# A nanobody against a clostridial recombinase domain

The target was a resolvase/invertase-type recombinase catalytic domain-containing protein from Clostridia.

Target sequence: MGQGKRAWIYCAIDAPEDRNGALKSQFKQLIDYGEQMGFELVGSSSDVGTTPLWNRNGFRHFIEAVQKEQIDVLLIVNRGRLSRSSMQLARFQILQESYDVDAYSPLEGKIEFGS

Starting nanobody, numbered sequentially along the chain: QVQLVESGGALVQPGGSLRLSCAASGFTDNIITYRWYRQAPGKEREWVAAIDTVRDTTTYEDSVKGRFTISRDDARNTVYLQMNSLKPEDTAVYYCAAGNEIITPLLVKPDEYQHWGQGTQVTVSS

The two are predicted to dock like this:
Amino acid sequence: MGQGKRAWIYCAIDAPEDRNGALKSQFKQLIDYGEQMGFELVGSSSDVGTTPLWNRNGFRHFIEAVQKEQIDVLLIVNRGRLSRSSMQLARFQILQESYDVDAYSPLEGKIEFGS
Amino acid sequence: QVQLVESGGALVQPGGSLRLSCAASGFTDNIITYRWYRQAPGKEREWVAAIDTVRDTTTYEDSVKGRFTISRDDARNTVYLQMNSLKPEDTAVYYCAAGNEIITPLLVKPDEYQHWGQGTQVTVSS
């Protein structure tokens, strides 16, 4: 069997509040996906609202774990959960390269944040 | 807002059992994890047990494994802590907390955005 990569689940919505349990629904999808892929699920966090990516408290918890070299994979339901800002995504790509962290989603598989 | 109300704390003898309840009300749809913490006099608040709302996966602090059981009744929006084989060292105020993060060995500290109850006193004494 291949090695289990250590995965962090990140859930987010743009709305300031979660009317229909959208965060939990994302979490359920990502738990199932991580198990399908053979990932070891080691943490999770979530955010609501339109705060820029790097200022979000839930995303910061993920960054802290990455900086401790404890995370191999980020699980998100789609790339829109992170940012539409090319500057914010460029910062994320630097983190990915520095710590060898990949992002995956159930619909896209491995996500490539490219120019 | 989410409100959490603990109940069930009492004075019990060593070796006894007690069941704590945590009733959640308000907007609870995005709560991913319920947790029990405890705080003994003069000590910092410490994590005791956690349950997630997706798979009902439970985790426990080592000193309570095999003696305490966390569970949930989704219909009543209530979380329980069944405490068996109680010891004097279990004496503390027990707090229920709710949040959006799974507790793991990597992230044990309380989230600043967690919702907390007011606590319920458990005393184990002969």
């Amino acid at each position: 069997m291949g090695q289990g990569k250590r995965a962090w689940i990140y859930c987010a919505i743009d709305a300031p509040e979660d009317r229909n349990g959208a965060l939990k629904s994302q979490f359920k999808q990502l738990i199932d996906y991580g198990e399908q892929m053979g990932f070891e699920l080691v943490g999770s966090s979530s955010d609501v609202g339109t705060t820029p990516l790097w200022n979000r408290n839930g995303f910061r918890h993920f960054i802290e774990a990455v900086q401790k070299e404890q995370i191999d994979v980020l699980l998100i339901v789609n790339r829109g959960r992170l940012s539409r800002s090319s500057m914010q995504l460029a910062r994320f790509q630097i983190l990915q390269e520095s710590y060898d962290v990949d992002a995956y989603s159930p619909l896209e598989g491995k996500i490539e944040f490219g120019s | 807002q989410v409100q959490l109300v603990e109940s069930g704390g009492a004075l019990v003898q060593p070796g006894g059992s007690l069941r704590l309840s945590c009733a959640a009300s308000g907007f609870t749809d995005n709560i991913i994890t319920y947790r029990w913490y405890r705080q003994a006099p003069g000590k910092e608040r410490e994590w005791v047990a956690a349950i997630d709302t997706v798979r009902d996966t439970t985790t426990y602090e080592d000193s309570v494994k095999g003696r305490f059981t966390i569970s949930r009744d989704d219909a009543r929006n209530t979380v329980y802590l069944q405490m068996n084989s109680l010891k004097p060292e279990d004496t503390a105020v027990y707090y229920c907390a709710a949040g959006n993060e799974i507790i793991t060995p990597l992230l044990v500290k309380p989230d600043e955005y967690q919702h907390w109850g007011q606590g319920t006193q458990v005393t184990v004494s002969s």

All structures and binding outcomes here were predicted, and none was checked by experiment.

## The CDR2 and CDR3 surfaces

With Y113F in place, predicted binding stayed about level with the parent, the starting nanobody. Neither ring made a lasting target contact from this CDR3 position, so the hydroxyl apparently mattered little. The substitution was not kept.

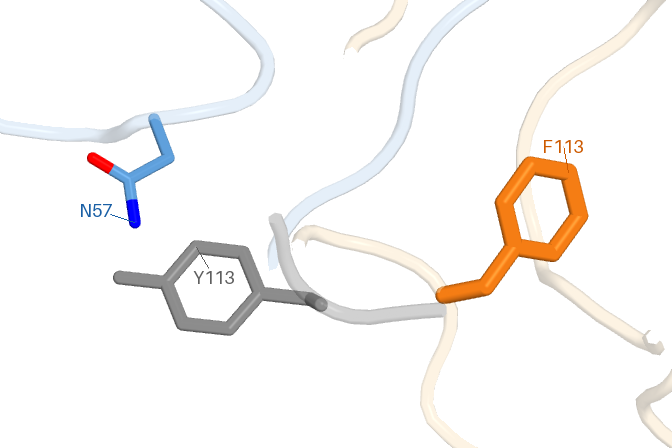
Y113F near target N57, with the old side chain in gray, the new one in orange and the target in blue. Here and below, any dashes link polar atoms that lie close in one sampled model; the text counts only contacts that most of the models share.

The V54K mutant's computed affinity was far lower than the parent's. In CDR2, V54 had rested against K24, F27 and K28 of a target helix, whereas the mutant could not be placed reliably. A positive charge probably suited neither the aromatic ring nor the flanking lysines, and valine stayed.

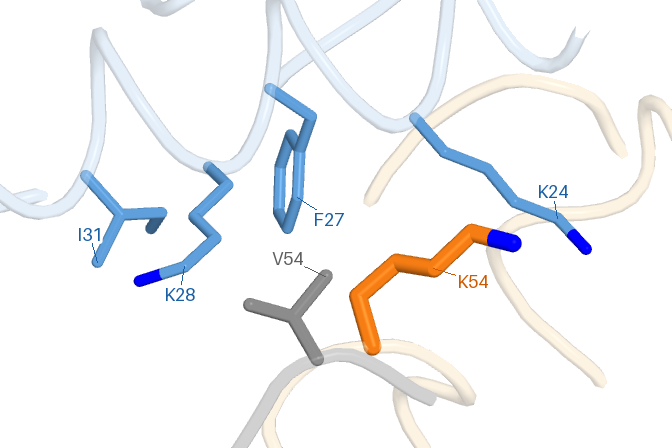
V54K with target K24, F27, K28 and I31.

All told, the L106Y mutant was predicted to bind much as the parent did. Leucine had lain against target V42 and Q70; the longer tyrosine kept Q70 but exchanged V42 for A65 and K68. The trade looked roughly even, and leucine was retained.

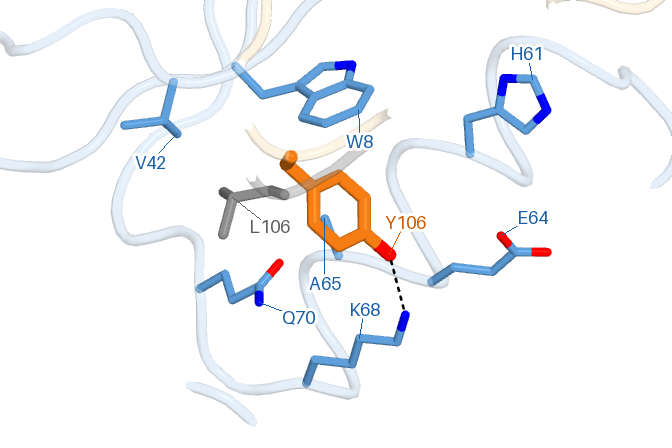
L106Y among target W8, V42, H61, E64, A65, K68 and Q70.

With T53Q+R55K+T104I, modelled binding fell. In the parent, T53 hydrogen-bonded to target K24, while R55 leaned on target I31 and formed salt bridges with D32 and E35. Binder T104 touched target V42 and hydrogen-bonded to its backbone, which an isoleucine side chain cannot do. The mutant had no dependable binding geometry and was dropped, with no single substitution identifiable as the cause.

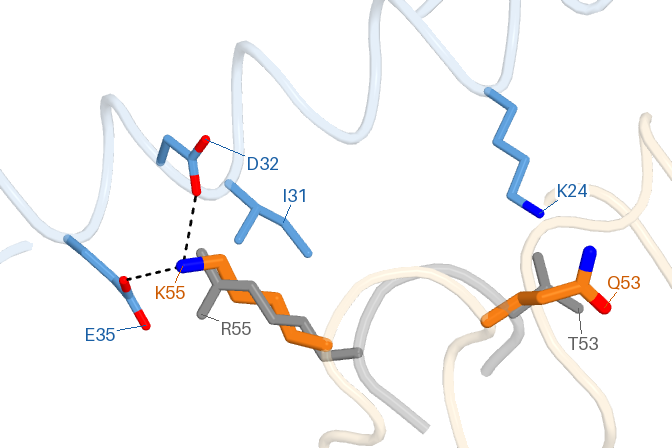
R55K and T53Q with target K24, I31, D32 and E35.

The expected affinity of E101Y was about the same as the parent's. Glutamate had contacted target S45 and hydrogen-bonded to H61, while tyrosine only grazed target S44. The glutamate's contacts therefore seemed dispensable, though the parent went forward unchanged.

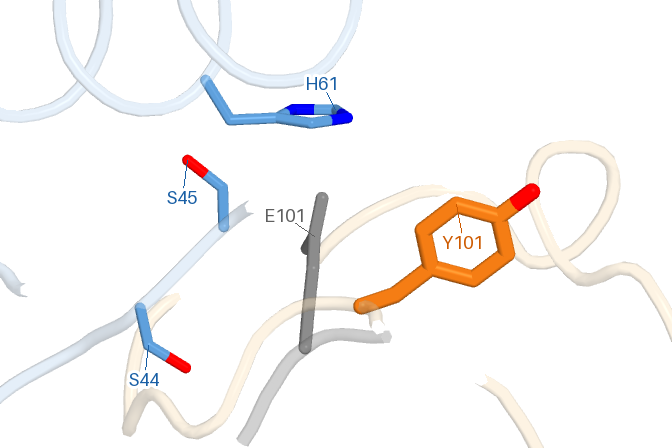
E101Y beside target S44, S45 and H61.

## Around target F27, I31 and W8

Overall, the I32L mutant bound about as well as the parent in the prediction. This CDR1 isoleucine sat against target F27, and leucine preserved that contact while also reaching K24. Either aliphatic shape appeared able to cover the ring, and isoleucine stayed.

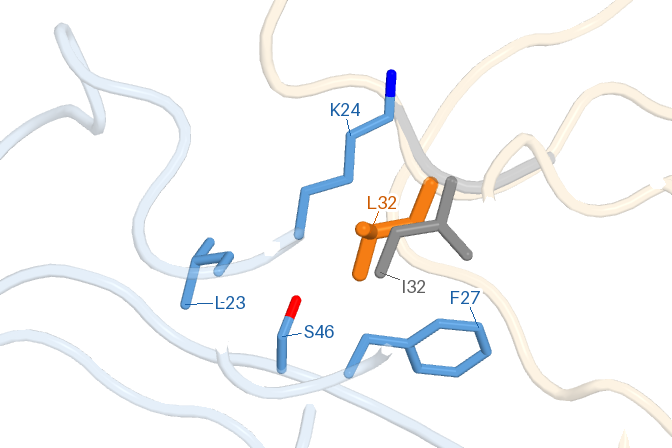
I32L with target L23, K24, F27 and S46.

Once R55W+T104W+E112Q was introduced, predicted binding dropped. The mutant gave up the arginine that paired with target D32 and E35, the threonine that bonded to the backbone of target V42, and a glutamate that merely brushed target N57. Lost polar bonds or the bulk of tryptophan could have been responsible, but no convincing complex emerged to inspect. None of the substitutions was kept.

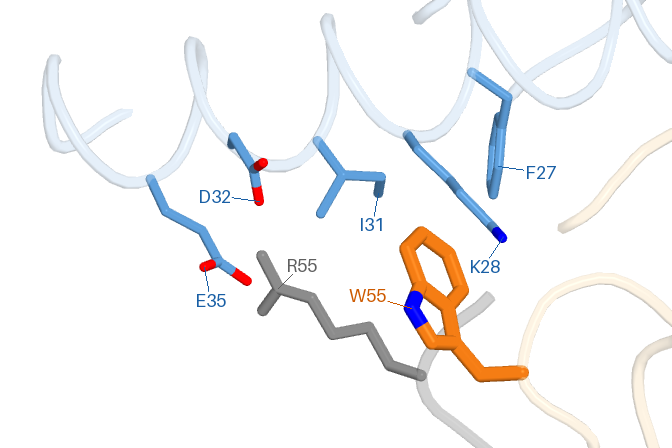
R55W with target F27, K28, I31, D32 and E35.

For L107F, computed affinity was essentially the parent's. Leucine had touched target W8, and phenylalanine found no consistent partner, suggesting that the W8 contact contributed little. Leucine was retained.

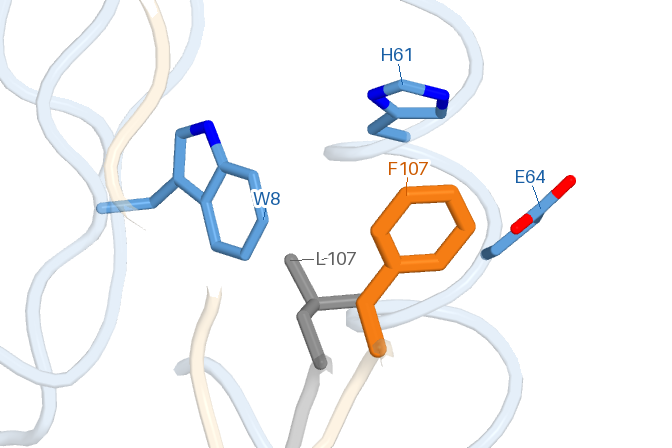
L107F near target W8, H61 and E64.

## CDR1 and the target's G43–S46 strand

Taken together, D29F+I102V+V108R was predicted to bind far more strongly, and this mutant became the parent. In CDR1, D29 had only skimmed target K24, whereas F29 lay against target D18. In CDR3, V102 kept the isoleucine's contact with target F27 and its backbone hydrogen bond to S44, and also reached target I31. V108 had lacked a regular partner, but the long arginine hydrogen-bonded to the backbone of target S44 and rested on H61.

The nanobody also shifted. Binder F27 met target E17, binder N30 bonded to the backbone of target P16, and binder N100 formed a main-chain hydrogen bond with the main chain of target S46. In exchange, binder N30 and E101 lost their packing against target D18 and S45, respectively, and binder T53 lost its bond to target K24. Better engagement of the strand plausibly helped, but no substitution could be credited alone.

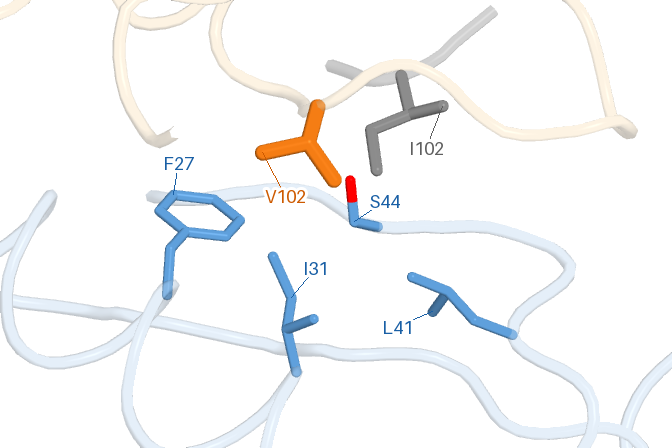
I102V with target F27, I31, L41 and S44.

With N100Q in this new parent, modelled binding fell sharply. Asparagine had nestled against target S46, hydrogen-bonding through both its main chain and its side chain. Glutamine retained only a bond from its backbone to S46. The extra methylene probably carried the amide past the position where it could meet the strand, and N100 was kept.

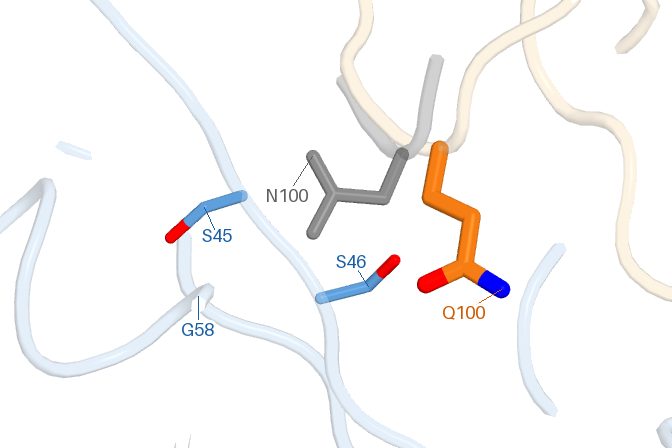
N100Q beside target S45, S46 and G58.

The E101D mutant's predicted affinity was higher than the parent's, and it was carried forward. Glutamate had by now been lying against target S44, whereas aspartate only lightly touched target F27, S44 and S45. No new bond explained the gain. The shorter side chain may have fitted more easily beside the strand in the shifted pose, although bulky tyrosine had been tolerated in the earlier one.

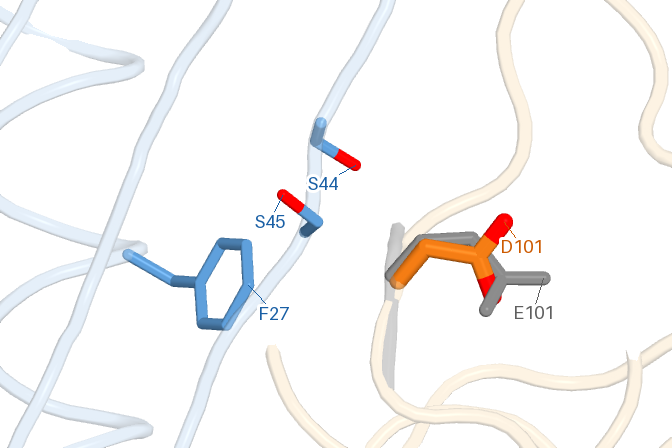
E101D with target F27, S44 and S45.

## CDR2 and the CDR3 loop

On balance, the T57I mutant was expected to bind more strongly, and it became the parent. Neither threonine nor isoleucine at this CDR2 position stayed in touch with the target, so the contacts offered no explanation.

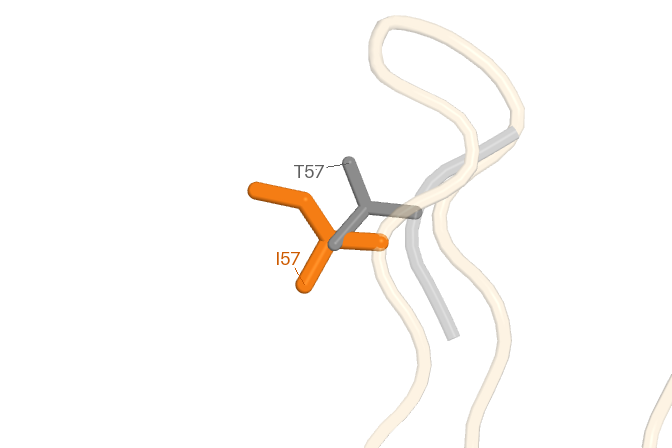
T57I, with no target residue close enough to be drawn.

With I32L+R55G+N100S in place, computed binding fell steeply. In the parent, I32 covered target F27, R55 lay on target I31 without its earlier salt bridges, and N100 held target S46. The mutant had no trustworthy placement and was discarded. Because I32L alone had been neutral in the starting design, suspicion fell on the other substitutions, but their effects were not separated.

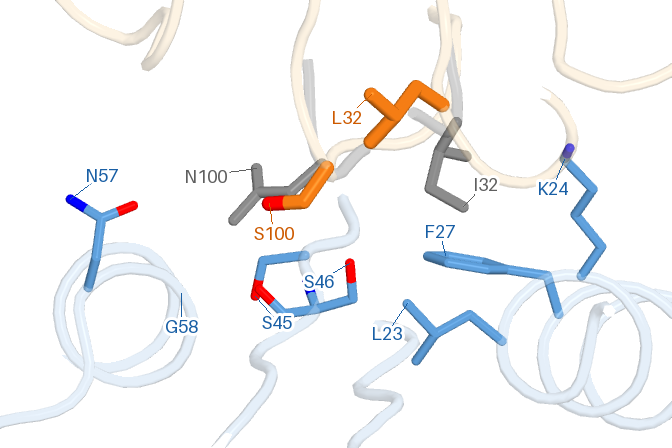
N100S and I32L laid onto the parent's pose, with target L23, K24, F27, S45, S46, N57 and G58.

The modelled affinity of T53Q alone was lower than the parent's. Threonine now made only glancing contact with target K24, while glutamine settled against it. The added contact did not account for the loss, though confining a longer, flexible side chain might have carried a cost. Threonine stayed.

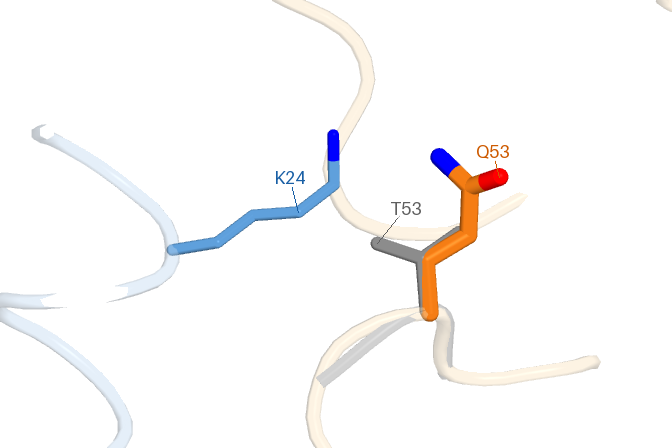
T53Q next to target K24.

All told, the P105M mutant was predicted to bind far more weakly. Both residues contacted target V42, but the nanobody moved. Binder I32 and D52 gained contacts with target K24 and F27, respectively, and binder T53 regained its hydrogen bond to K24. Meanwhile, binder F27 came away from target P16 and E17, and binder F29 from target D18. Proline's rigid ring may have held CDR3 in a shape that let CDR1 reach this target loop, and proline was retained.

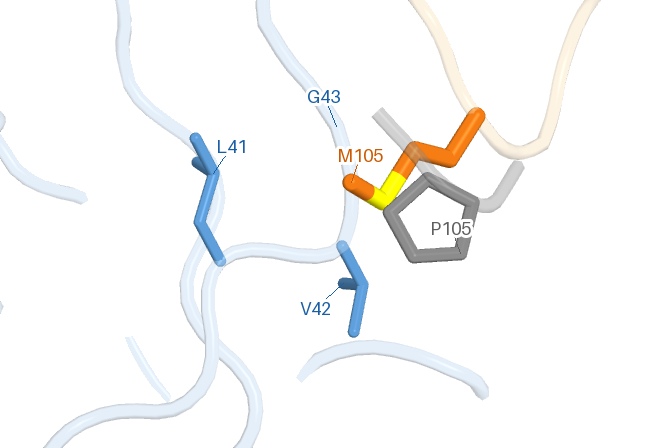
P105M with target L41, V42 and G43.

## The interface as a whole

The best design carried D29F+T57I+E101D+I102V+V108R. Its interface was modelled with confidence, and its predicted binding was far stronger than the starting nanobody's.

Final sequence: QVQLVESGGALVQPGGSLRLSCAASGFTFNIITYRWYRQAPGKEREWVAAIDTVRDITTYEDSVKGRFTISRDDARNTVYLQMNSLKPEDTAVYYCAAGNDVITPLLRKPDEYQHWGQGTQVTVSS

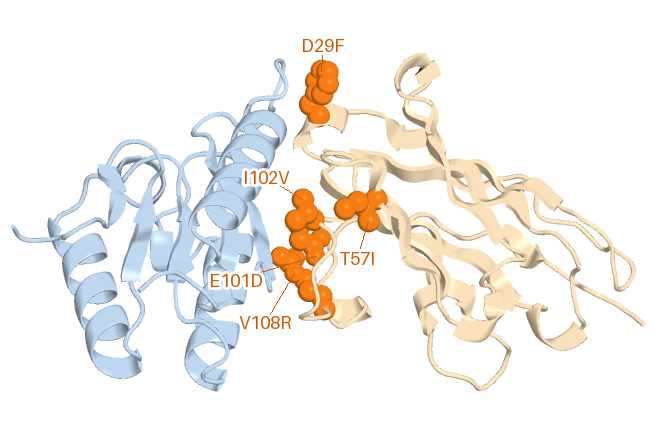
The final complex, with the target in pale blue, the binder in pale orange and side chains that differ from the start as orange spheres.

The predictions favored a CDR3 that hydrogen-bonded to the target backbone from V42 to S46. That meant a short amide at binder position 100, a branched aliphatic residue at 102, threonine at 104 and proline at 105, with L106 bonding through its main chain. Arginine at 108 reached the same strand, though it was never tested alone. Aspartate was preferred to glutamate at 101, and isoleucine to threonine at 57, outside the contact surface.

Against the target helix bearing F27 and I31, the favored binder offered aliphatic side chains at 32, 54 and 102, alongside R55. Against the target's P16–R19 loop, it offered aromatic rings at 27 and 29 and hydrogen bonds from N30.

The predictions argued against lysine at binder position 54, glutamine at 53 or 100, and methionine at 105. Combinations replacing R55 or T104 also fared poorly, while new aromatic rings at 101, 106, 107 or 113 brought no clear gain in the starting design.